# Mutating a minibinder against a ricin B lectin domain

The target is a ricin B lectin domain-containing protein from Streptomyces.

Target sequence: MPAMNKLARVSIVASAMSAALSMFAGMAPSASAASGPRLMNDNNYCLGSQGGANRTNALQWYCNSNPDQSWHFNKMGSDSHGTYYRVTNDNGQCLGINGVSKASGATATVWDCNGNKDQLWYWQKGSSAGWYQMINRNSQMCLGTKGSAVGAKAIQWPCNGNPDQRWGQLDH

Starting binder, 63 residues: MEEVLKIIEKFPSEFEKFYKNLLEQYENASKESAEILILSLRLKPYTEEEFEILKDYFKELIK

Backbone model:
Amino acid sequence: MPAMNKLARVSIVASAMSAALSMFAGMAPSASAASGPRLMNDNNYCLGSQGGANRTNALQWYCNSNPDQSWHFNKMGSDSHGTYYRVTNDNGQCLGINGVSKASGATATVWDCNGNKDQLWYWQKGSSAGWYQMINRNSQMCLGTKGSAVGAKAIQWPCNGNPDQRWGQLDH
Amino acid sequence: MEEVLKIIEKFPSEFEKFYKNLLEQYENASKESAEILILSLRLKPYTEEEFEILKDYFKELIK
């Protein structure tokens, strides 16, 4: 099959966009009370924990206004690597790494805040304009996801600049 | 409309990724999820003025 060039792809998207988007009418809006920003990666999903029980894996999910997707960065100090933060959701839980692990691929979880280094994160500009890295203070690894699909678990992984490791805050 | 097309043509791969995800979230999640995704255009390589134009356009279309 012949590959479509970029101009043809844009034209097709623009045409489909006009027709498809005019048919969005009829969906009811959702109400929400969540107060903090969303954390979106460059896979275009938001960091959440599906209802927020302790020891629940964090994952990339459809963006919403639920408390498990509302995050606050609380400055806790600085060291030779930079300023580090406690990252909490509106359920009052801390983002950390399962078992205080230093292993590549260890899952990120939400848990009661406990002051361990796995619950402390640097928030630093990455190489891509507008995007940041979340670097775990315990392992010095980046927050990413295991794959690009919706529902992929959040993990720590050596920093590589890939879309799953590029994070931004969506403020209101 | 013409202004929006000129803006999206600046970064076609970024826009294609955004638009596919916009449709997915609107269809499989909710209008609210799609509204939040529109804000992600602020994280893309558009200028502040371009972002505001795209935001207003897409918020109106999914209204």
């Amino acid at each position: 099959m012949p590959a479509m060039n970029k101009l043809a792809r844009v034209s097709i998207v623009a045409s489909a966009m006009s027709a498809a988007l005019s048919m969005f009418a009829g969906m009811a809006p959702s109400a929400s009370a969540a107060s903090g920003p969303r954390l979106m990666n460059d896979n275009n999903y938001c960091l959440g924990s599906q209802g927020g029980a302790n020891r629940t894996n964090a994952l990339q999910w459809y963006c919403n206004s639920n408390p498990d997707q509302s995050w606050h960065f609380n400055k806790m100090g600085s060291d030779s690597h930079g300023t580090y933060y406690r990252v909490t959701n509106d359920n009052g839980q801390c983002l950390g790494i399962n078992g205080v692990s230093k292993a590549s691929g260890a899952t990120a979880t939400v848990w009661d805040c406990n002051g361990n280094k796995d619950q402390l994160w640097y928030w630093q500009k990455g190489s891509s304009a507008g995007w940041y890295q979340m670097i775990n203070r315990n392992s010095q690894m980046c927050l990413g996801t295991k794959g690009s699909a919706v529902g992929a678990k959040a993990i720590q992984w050596p920093c590589n600049g890939n879309p799953d490791q590029r994070w931004g805050q969506l403020d209101h | 409309m013409e202004e929006v097309l000129k803006i999206i043509e600046k970064f076609p791969s970024e826009f294609e990724k955004f638009y596919k995800n916009l449709l997915e979230q609107y269809e499989n999640a909710s209008k609210e999820s799609a509204e939040i995704l529109i804000l992600s255009l602020r994280l893309k390589p558009y200028t502040e003025e371009e972002f505001e134009i795209l935001k207003d356009y897409f918020k109106e279309l999914i209204k």

Every structure and every effect on binding described here is predicted by computation, not measured.

## Ser40→Glu

Ser40→Glu vs. the starting design, our first incumbent: predicted binding is far weaker. In the binder's third helix, Ser40 rests against the target's Met40, whereas the mutant cannot be placed reliably on the target. A longer, charged side chain probably fits poorly beside that nonpolar methionine.

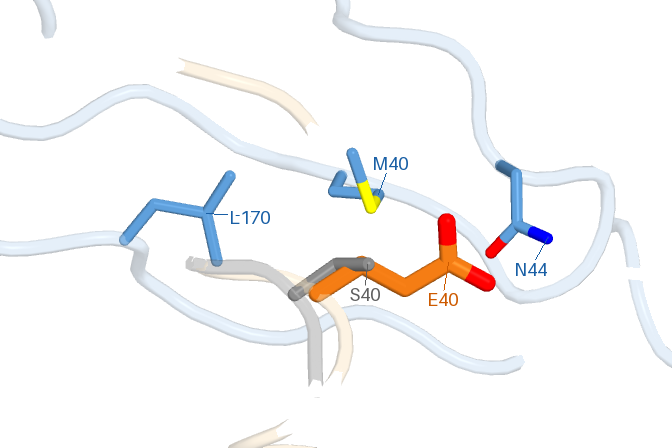
Ser40→Glu overlaid on the earlier pose near target Met40, Asn44 and Leu170, with the old side chain gray, the new one orange and target residues blue. Here and below, any dashes link polar atoms that lie close in one sampled model; the text goes by what most predictions agree on, which may be fewer bonds.

## Arg42→Lys

With Arg42→Lys, the modelled complex seems more tightly bound. Arg42, also in helix 3, has no lasting contact with the target. Lysine keeps the positive charge and lies against the target's Leu170. The binder also resettles, bringing its Lys44 against the target's Trp131, so the benefit may be partly indirect. This mutant becomes the incumbent.

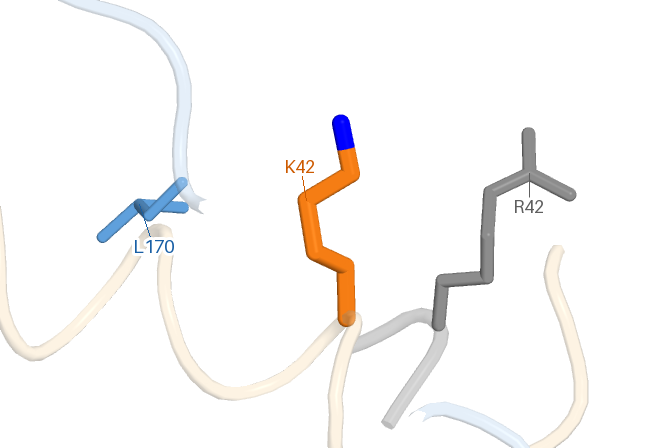
Arg42→Lys beside target Leu170.

## Gln25→His

Against the incumbent, Gln25→His is predicted to yield a better binder. In helix 2, Gln25 hydrogen-bonds to the backbone of the target's Asn44 and touches its Tyr62. Histidine gives up that bond but meets both Tyr45 and Tyr62, and the binder's Asn28 now reaches Tyr62 too. A flat ring plausibly suits this aromatic patch, and the mutation is carried forward.

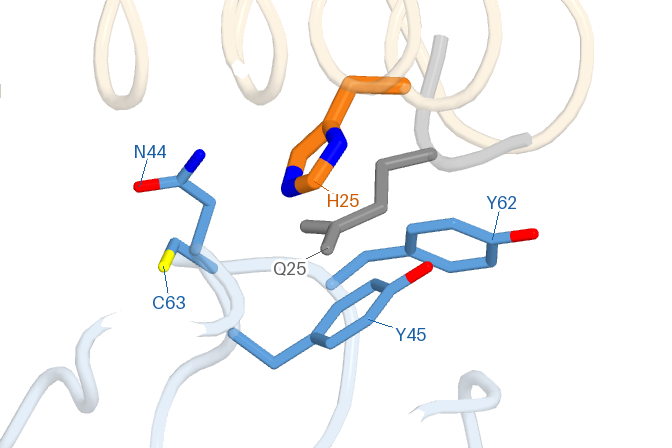
Gln25→His among target Asn44, Tyr45, Tyr62 and Cys63.

## Glu32→Leu

The Glu32→Leu mutant looks, in prediction, like a much worse binder than the incumbent. Glu32 in helix 3 only grazes the target's Ser65, and with leucine no dependable complex emerges. The site may prefer a polar group, though so light a contact hardly explains so large a loss.

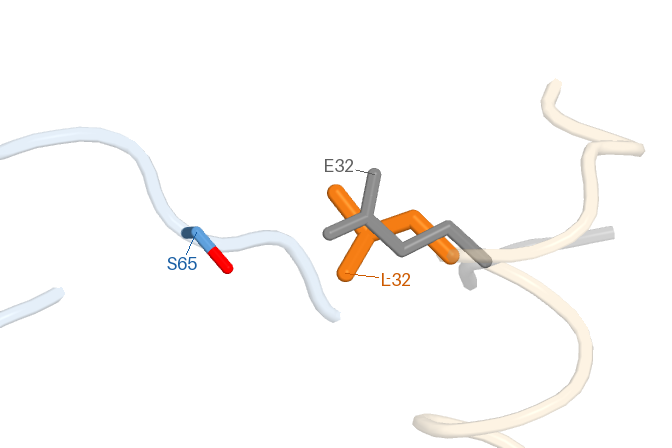
Glu32→Leu overlaid on the earlier pose near target Ser65.

## Tyr19→Glu and Ser33→Met

Tyr19→Glu with Ser33→Met vs. the incumbent: far weaker predicted binding, with no trustworthy docking. The binder's Tyr19 has no persistent target partner at this stage, while its Ser33 hydrogen-bonds to the backbone of the target's Cys63. Methionine cannot replace that hydroxyl, but either mutation could be responsible.

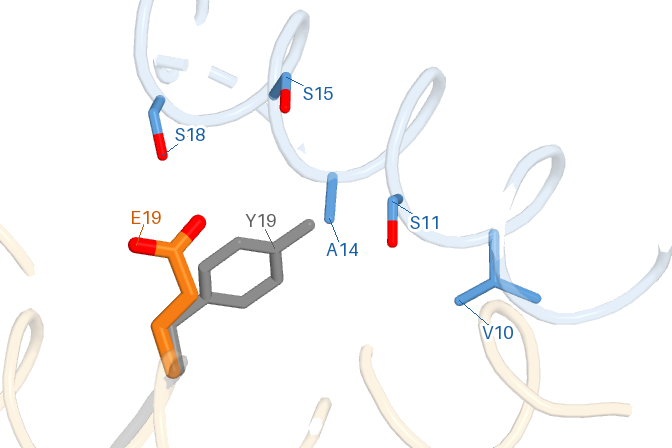
Tyr19→Glu overlaid on the earlier pose near target Ser11, Ala14 and Ser15.

## Lys44→Glu

With Lys44→Glu, the computed complex seems far more loosely bound, and its arrangement is uncertain. From a binder loop, Lys44 forms a salt bridge with the target's Asp42, hydrogen-bonds to its Asn44 and leans on its Trp131. Reversing the charge likely turns attraction to Asp42 into repulsion.

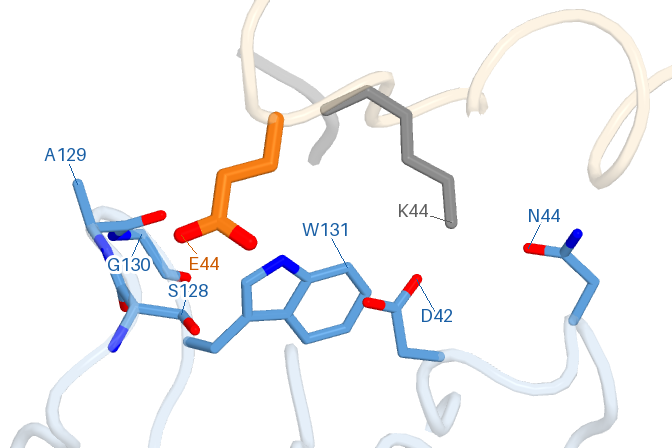
Lys44→Glu overlaid on the earlier pose near target Asp42, Asn44 and Trp131.

## Lys42→Gln

Lys42→Gln is predicted to leave the design a poorer binder than the incumbent. The binder's Lys42 has no consistent contact in the current model, while glutamine reaches the target's Leu170 as the binder moves. Touching Leu170 is evidently not enough, and the contacts leave the preference for lysine unexplained.

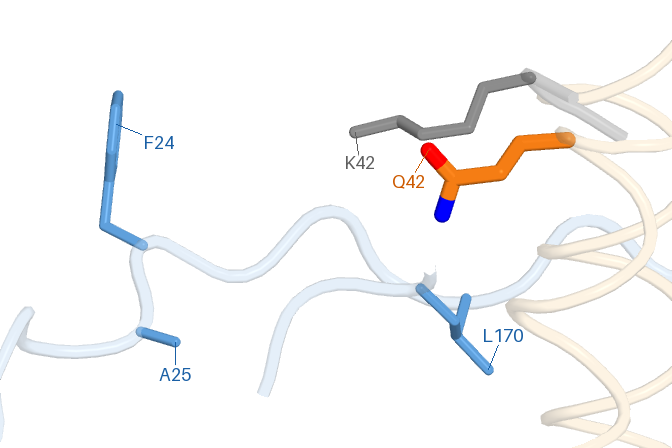
Lys42→Gln with target Phe24, Ala25 and Leu170.

## Ala29→Leu

The modelled Ala29→Leu mutant looks like a much worse binder than the incumbent. Both side chains reach from helix 2 to the target's Tyr62, but with leucine the binder sits differently. Alanine probably permits a close approach that extra bulk prevents.

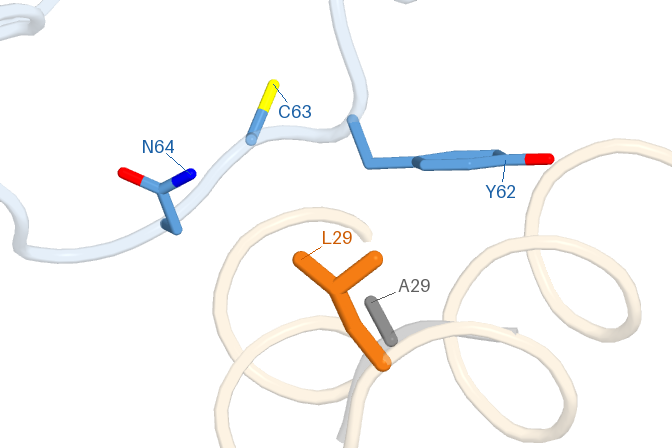
Ala29→Leu near target Tyr62, Cys63 and Asn64, with the old binder overlaid on the new pose.

## Glu14→Ala and Ser40→Gly

Glu14→Ala with Ser40→Gly vs. the incumbent: stronger predicted binding. Alanine at binder position 14 makes no regular contact, but it removes a negative charge near the target's Asp42. Glycine only brushes the target's Met40 and Leu170, where serine rested on Met40. The binder repositions, and its Lys17 loses a salt bridge to Asp42.

Less repulsion or more room could explain the gain, and neither mutation can be credited alone. Both enter the incumbent.

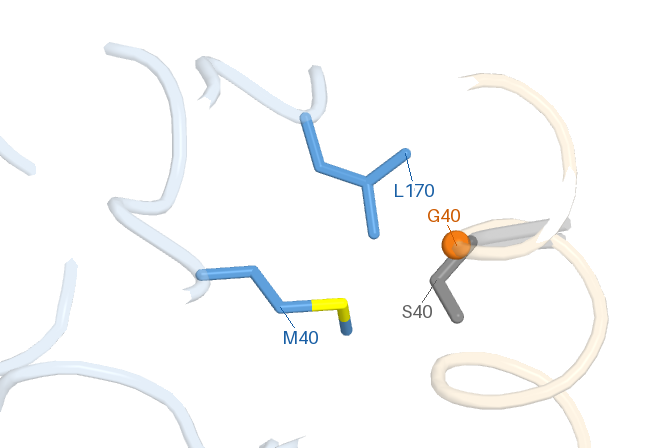
Ser40→Gly beside target Met40 and Leu170.

## Glu24→Gly

With Glu24→Gly, the predicted complex seems about as tightly bound as before. Glu24 in helix 2 hydrogen-bonds to the target's Tyr45 and contacts its Tyr62, whereas glycine just skims Tyr62. As the binder adjusts, its His25 settles against the target's Cys63, and its Asn21 trades a hydrogen bond with target Asn44 for one with the Asn43 backbone. These changes may offset the loss. The incumbent keeps Glu24.

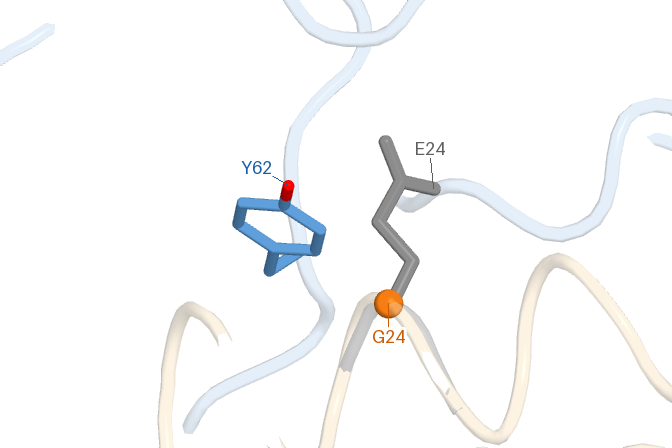
Glu24→Gly near target Tyr62, with the old binder overlaid on the new pose.

## Ala29→Trp

Against the incumbent, Ala29→Trp is predicted to give a far poorer binder. Alanine's contact with the target's Tyr62 gives way to a complex with no reliable geometry. Tryptophan can stack with tyrosine, but here, as with leucine, space appears to be lacking.

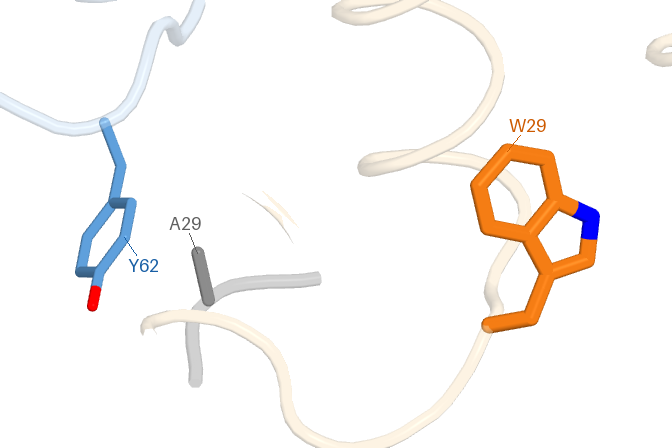
Ala29→Trp overlaid on the earlier pose near target Tyr62.

## Leu37→Tyr

By computation, the Leu37→Tyr mutant looks like a much worse binder than the incumbent. Leu37 in helix 3 lies against the target's Asn44. Tyrosine keeps that contact and adds the target's Met40, but the binder is displaced, and its Asn21 switches its hydrogen bond from Asn44 to the Asn43 backbone. Glu24→Gly tolerates the same switch, so the ring's fit is the likelier problem.

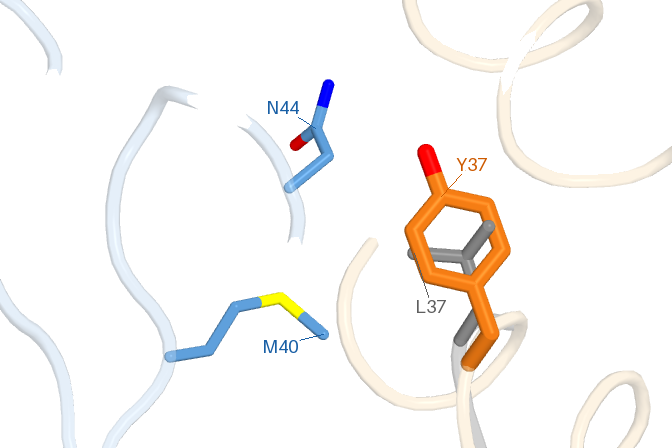
Leu37→Tyr near target Met40 and Asn44, with the old binder overlaid on the new pose.

## Leu37→Gln

Leu37→Gln vs. the incumbent: far weaker predicted binding. Leucine's contact with the target's Asn44 is replaced by no credible docking. Glutamine is similar in size, which suggests that leucine's nonpolar, branched shape matters even beside a polar partner.

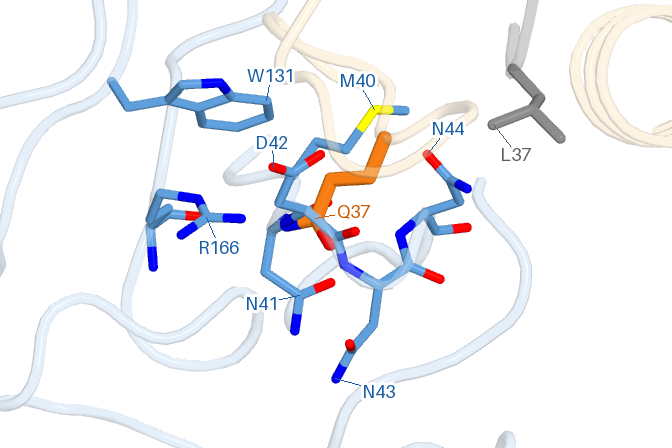
Leu37→Gln overlaid on the earlier pose near target Met40, Asp42 and Asn44.

## Asn21→Leu

With Asn21→Leu, the modelled complex seems much more loosely bound. Asn21 in helix 2 hydrogen-bonds to the target's Asn44 and Tyr45. Leucine still touches Asn44 but can make neither bond, and the binder's Lys17 loses its hydrogen bond to the target's Asp42 backbone. The amide seems to hold this stretch of helix in place.

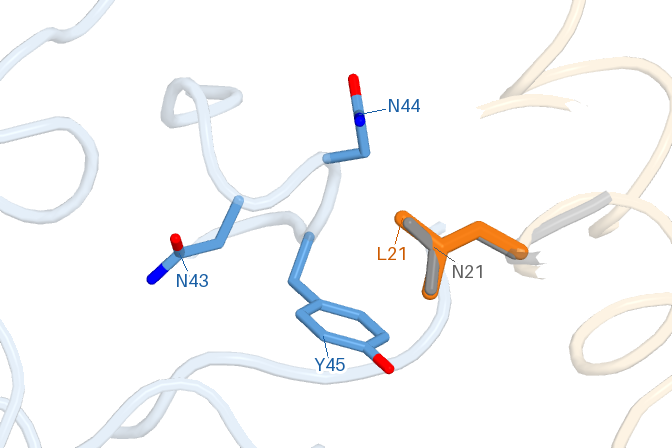
Asn21→Leu near target Asn43, Asn44 and Tyr45, with the old binder overlaid on the new pose.

## Glu24→Lys and Ala29→Lys

Together, Glu24→Lys and Ala29→Lys are predicted to make a far poorer binder than the incumbent. The binder's Lys24 still touches the target's Tyr62 but lacks the bond to Tyr45, while Lys29 loses alanine's hold on Tyr62. Earlier mutants make position 29 the stronger suspect, although this pair cannot separate the effects.

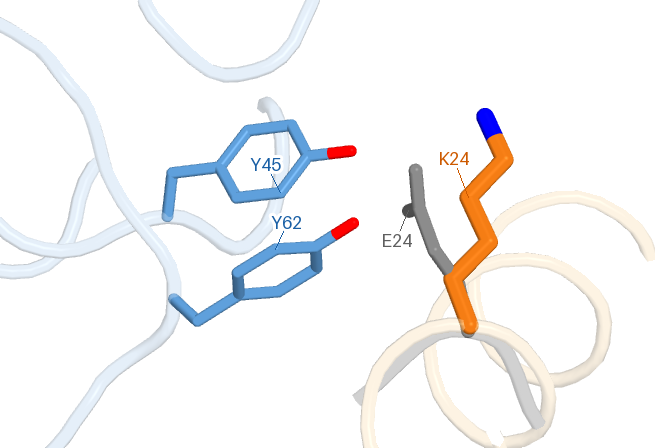
Glu24→Lys near target Tyr45 and Tyr62, with the old binder overlaid on the new pose.

## Ser33→Leu and Lys44→Asn

The mutant with Ser33→Leu and Lys44→Asn is predicted to be a much worse binder than the incumbent, with no convincing placement. Leucine lacks the hydroxyl that bonds to the target's Cys63 backbone, and asparagine lacks the charge that pairs with the target's Asp42. Either loss might suffice.

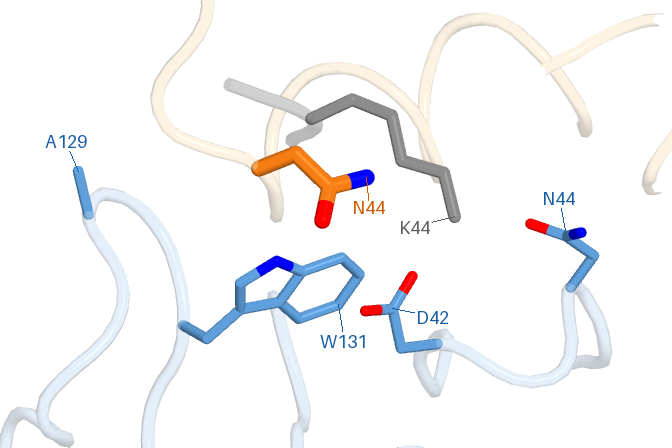
Lys44→Asn overlaid on the earlier pose near target Asp42, Asn44 and Trp131.

## Leu37→His

Leu37→His vs. the incumbent: predicted binding is far weaker. Leucine sits against the target's Asn44, while the histidine mutant has no well-defined bound position. Like tyrosine and glutamine, histidine changes the shape and adds polarity where an aliphatic side chain seems preferred.

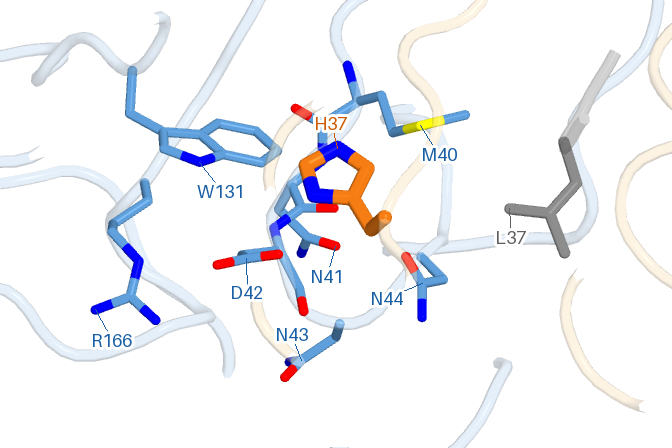
Leu37→His overlaid on the earlier pose near target Met40, Asp42 and Asn44.

## Leu43→Met

With Leu43→Met, the computed complex seems far more loosely bound. Leu43 in helix 3 nestles against the target's Met40, Trp131 and Gly168. As the binder shifts, methionine keeps these partners, adds Leu170 and forms a hydrogen bond from its backbone to Trp131. The added contacts do not explain the decline, though a flexible chain may fit less snugly than a branched one.

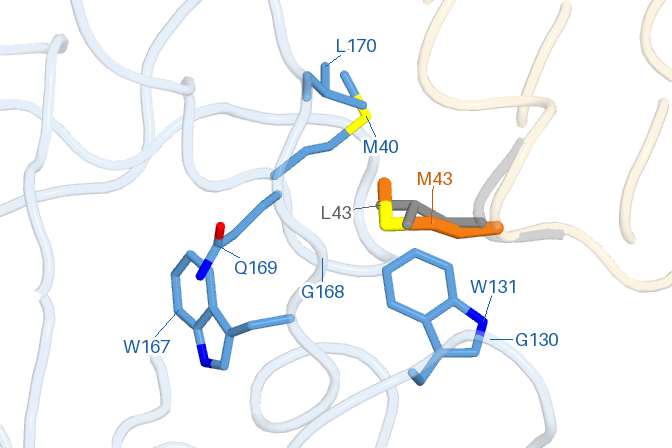
Leu43→Met among target Met40, Trp131, Gly168 and Leu170, with the old binder overlaid on the new pose.

## His25→Trp and Leu43→Val

Against the incumbent, His25→Trp with Leu43→Val is predicted to leave a far poorer binder that docks unreliably. The binder's His25 contacts the target's Tyr45 and Tyr62 and hydrogen-bonds to its Cys63 backbone. Tryptophan may crowd that site, or valine may fall short of the target's Met40, Trp131 and Gly168. The pair cannot tell us which.

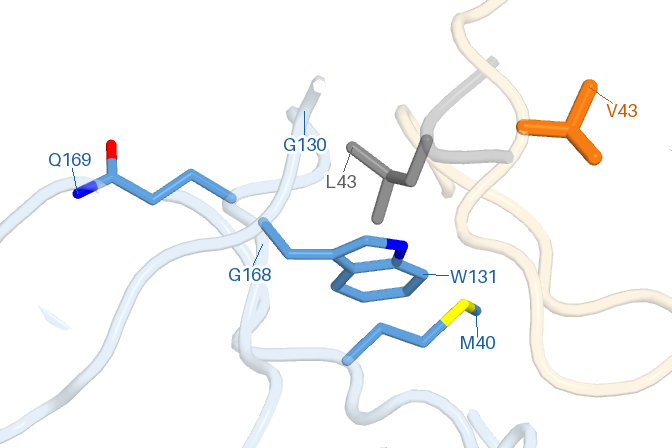
Leu43→Val overlaid on the earlier pose near target Met40, Trp131 and Gly168.

## The resulting design

The best design carries Glu14→Ala, Gln25→His, Ser40→Gly and Arg42→Lys. It is predicted to bind far better than the starting design, through a confidently modelled interface.

Final binder: MEEVLKIIEKFPSAFEKFYKNLLEHYENASKESAEILILGLKLKPYTEEEFEILKDYFKELIK

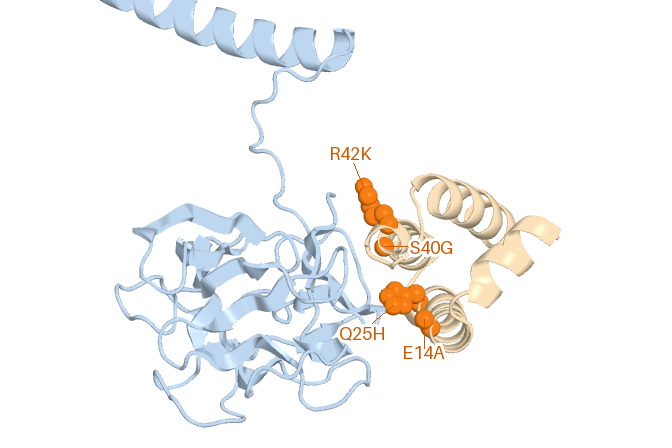
The whole final complex, with the target pale blue, the binder pale orange and the side chains that differ from the start as orange spheres.

## What this target wants from a binder

Around the target's Tyr45 and Tyr62, the predictions favor a compact ring at binder position 25 and a small alanine at 29, while the side chain of Glu24 appears dispensable. Around the target's Asp42 and Asn44, they favor a hydrogen-bonding amide at binder position 21, leucine at 37 and a positively charged lysine at 44. The patch formed by the target's Met40, Trp131 and Gly168 is best served by the binder's Leu43, with a tiny residue at 40 and lysine at 42 nearby.

The binder's Glu32 is worth keeping near the target's Ser65. So is its Ser33, bonded to the target's Cys63 backbone, although it is never mutated alone. The binder's Lys17, Asn28 and Ile36 complete the modelled interface but remain untested.

The predictions argue against negative charge near the target's Asp42 or Met40, bulk at binder position 29, and nonpolar replacements for Asn21 or Glu32. They also discourage chasing extra contacts, since Tyr37 and Met43 in the binder each reach more of the target and are each predicted to bind far worse.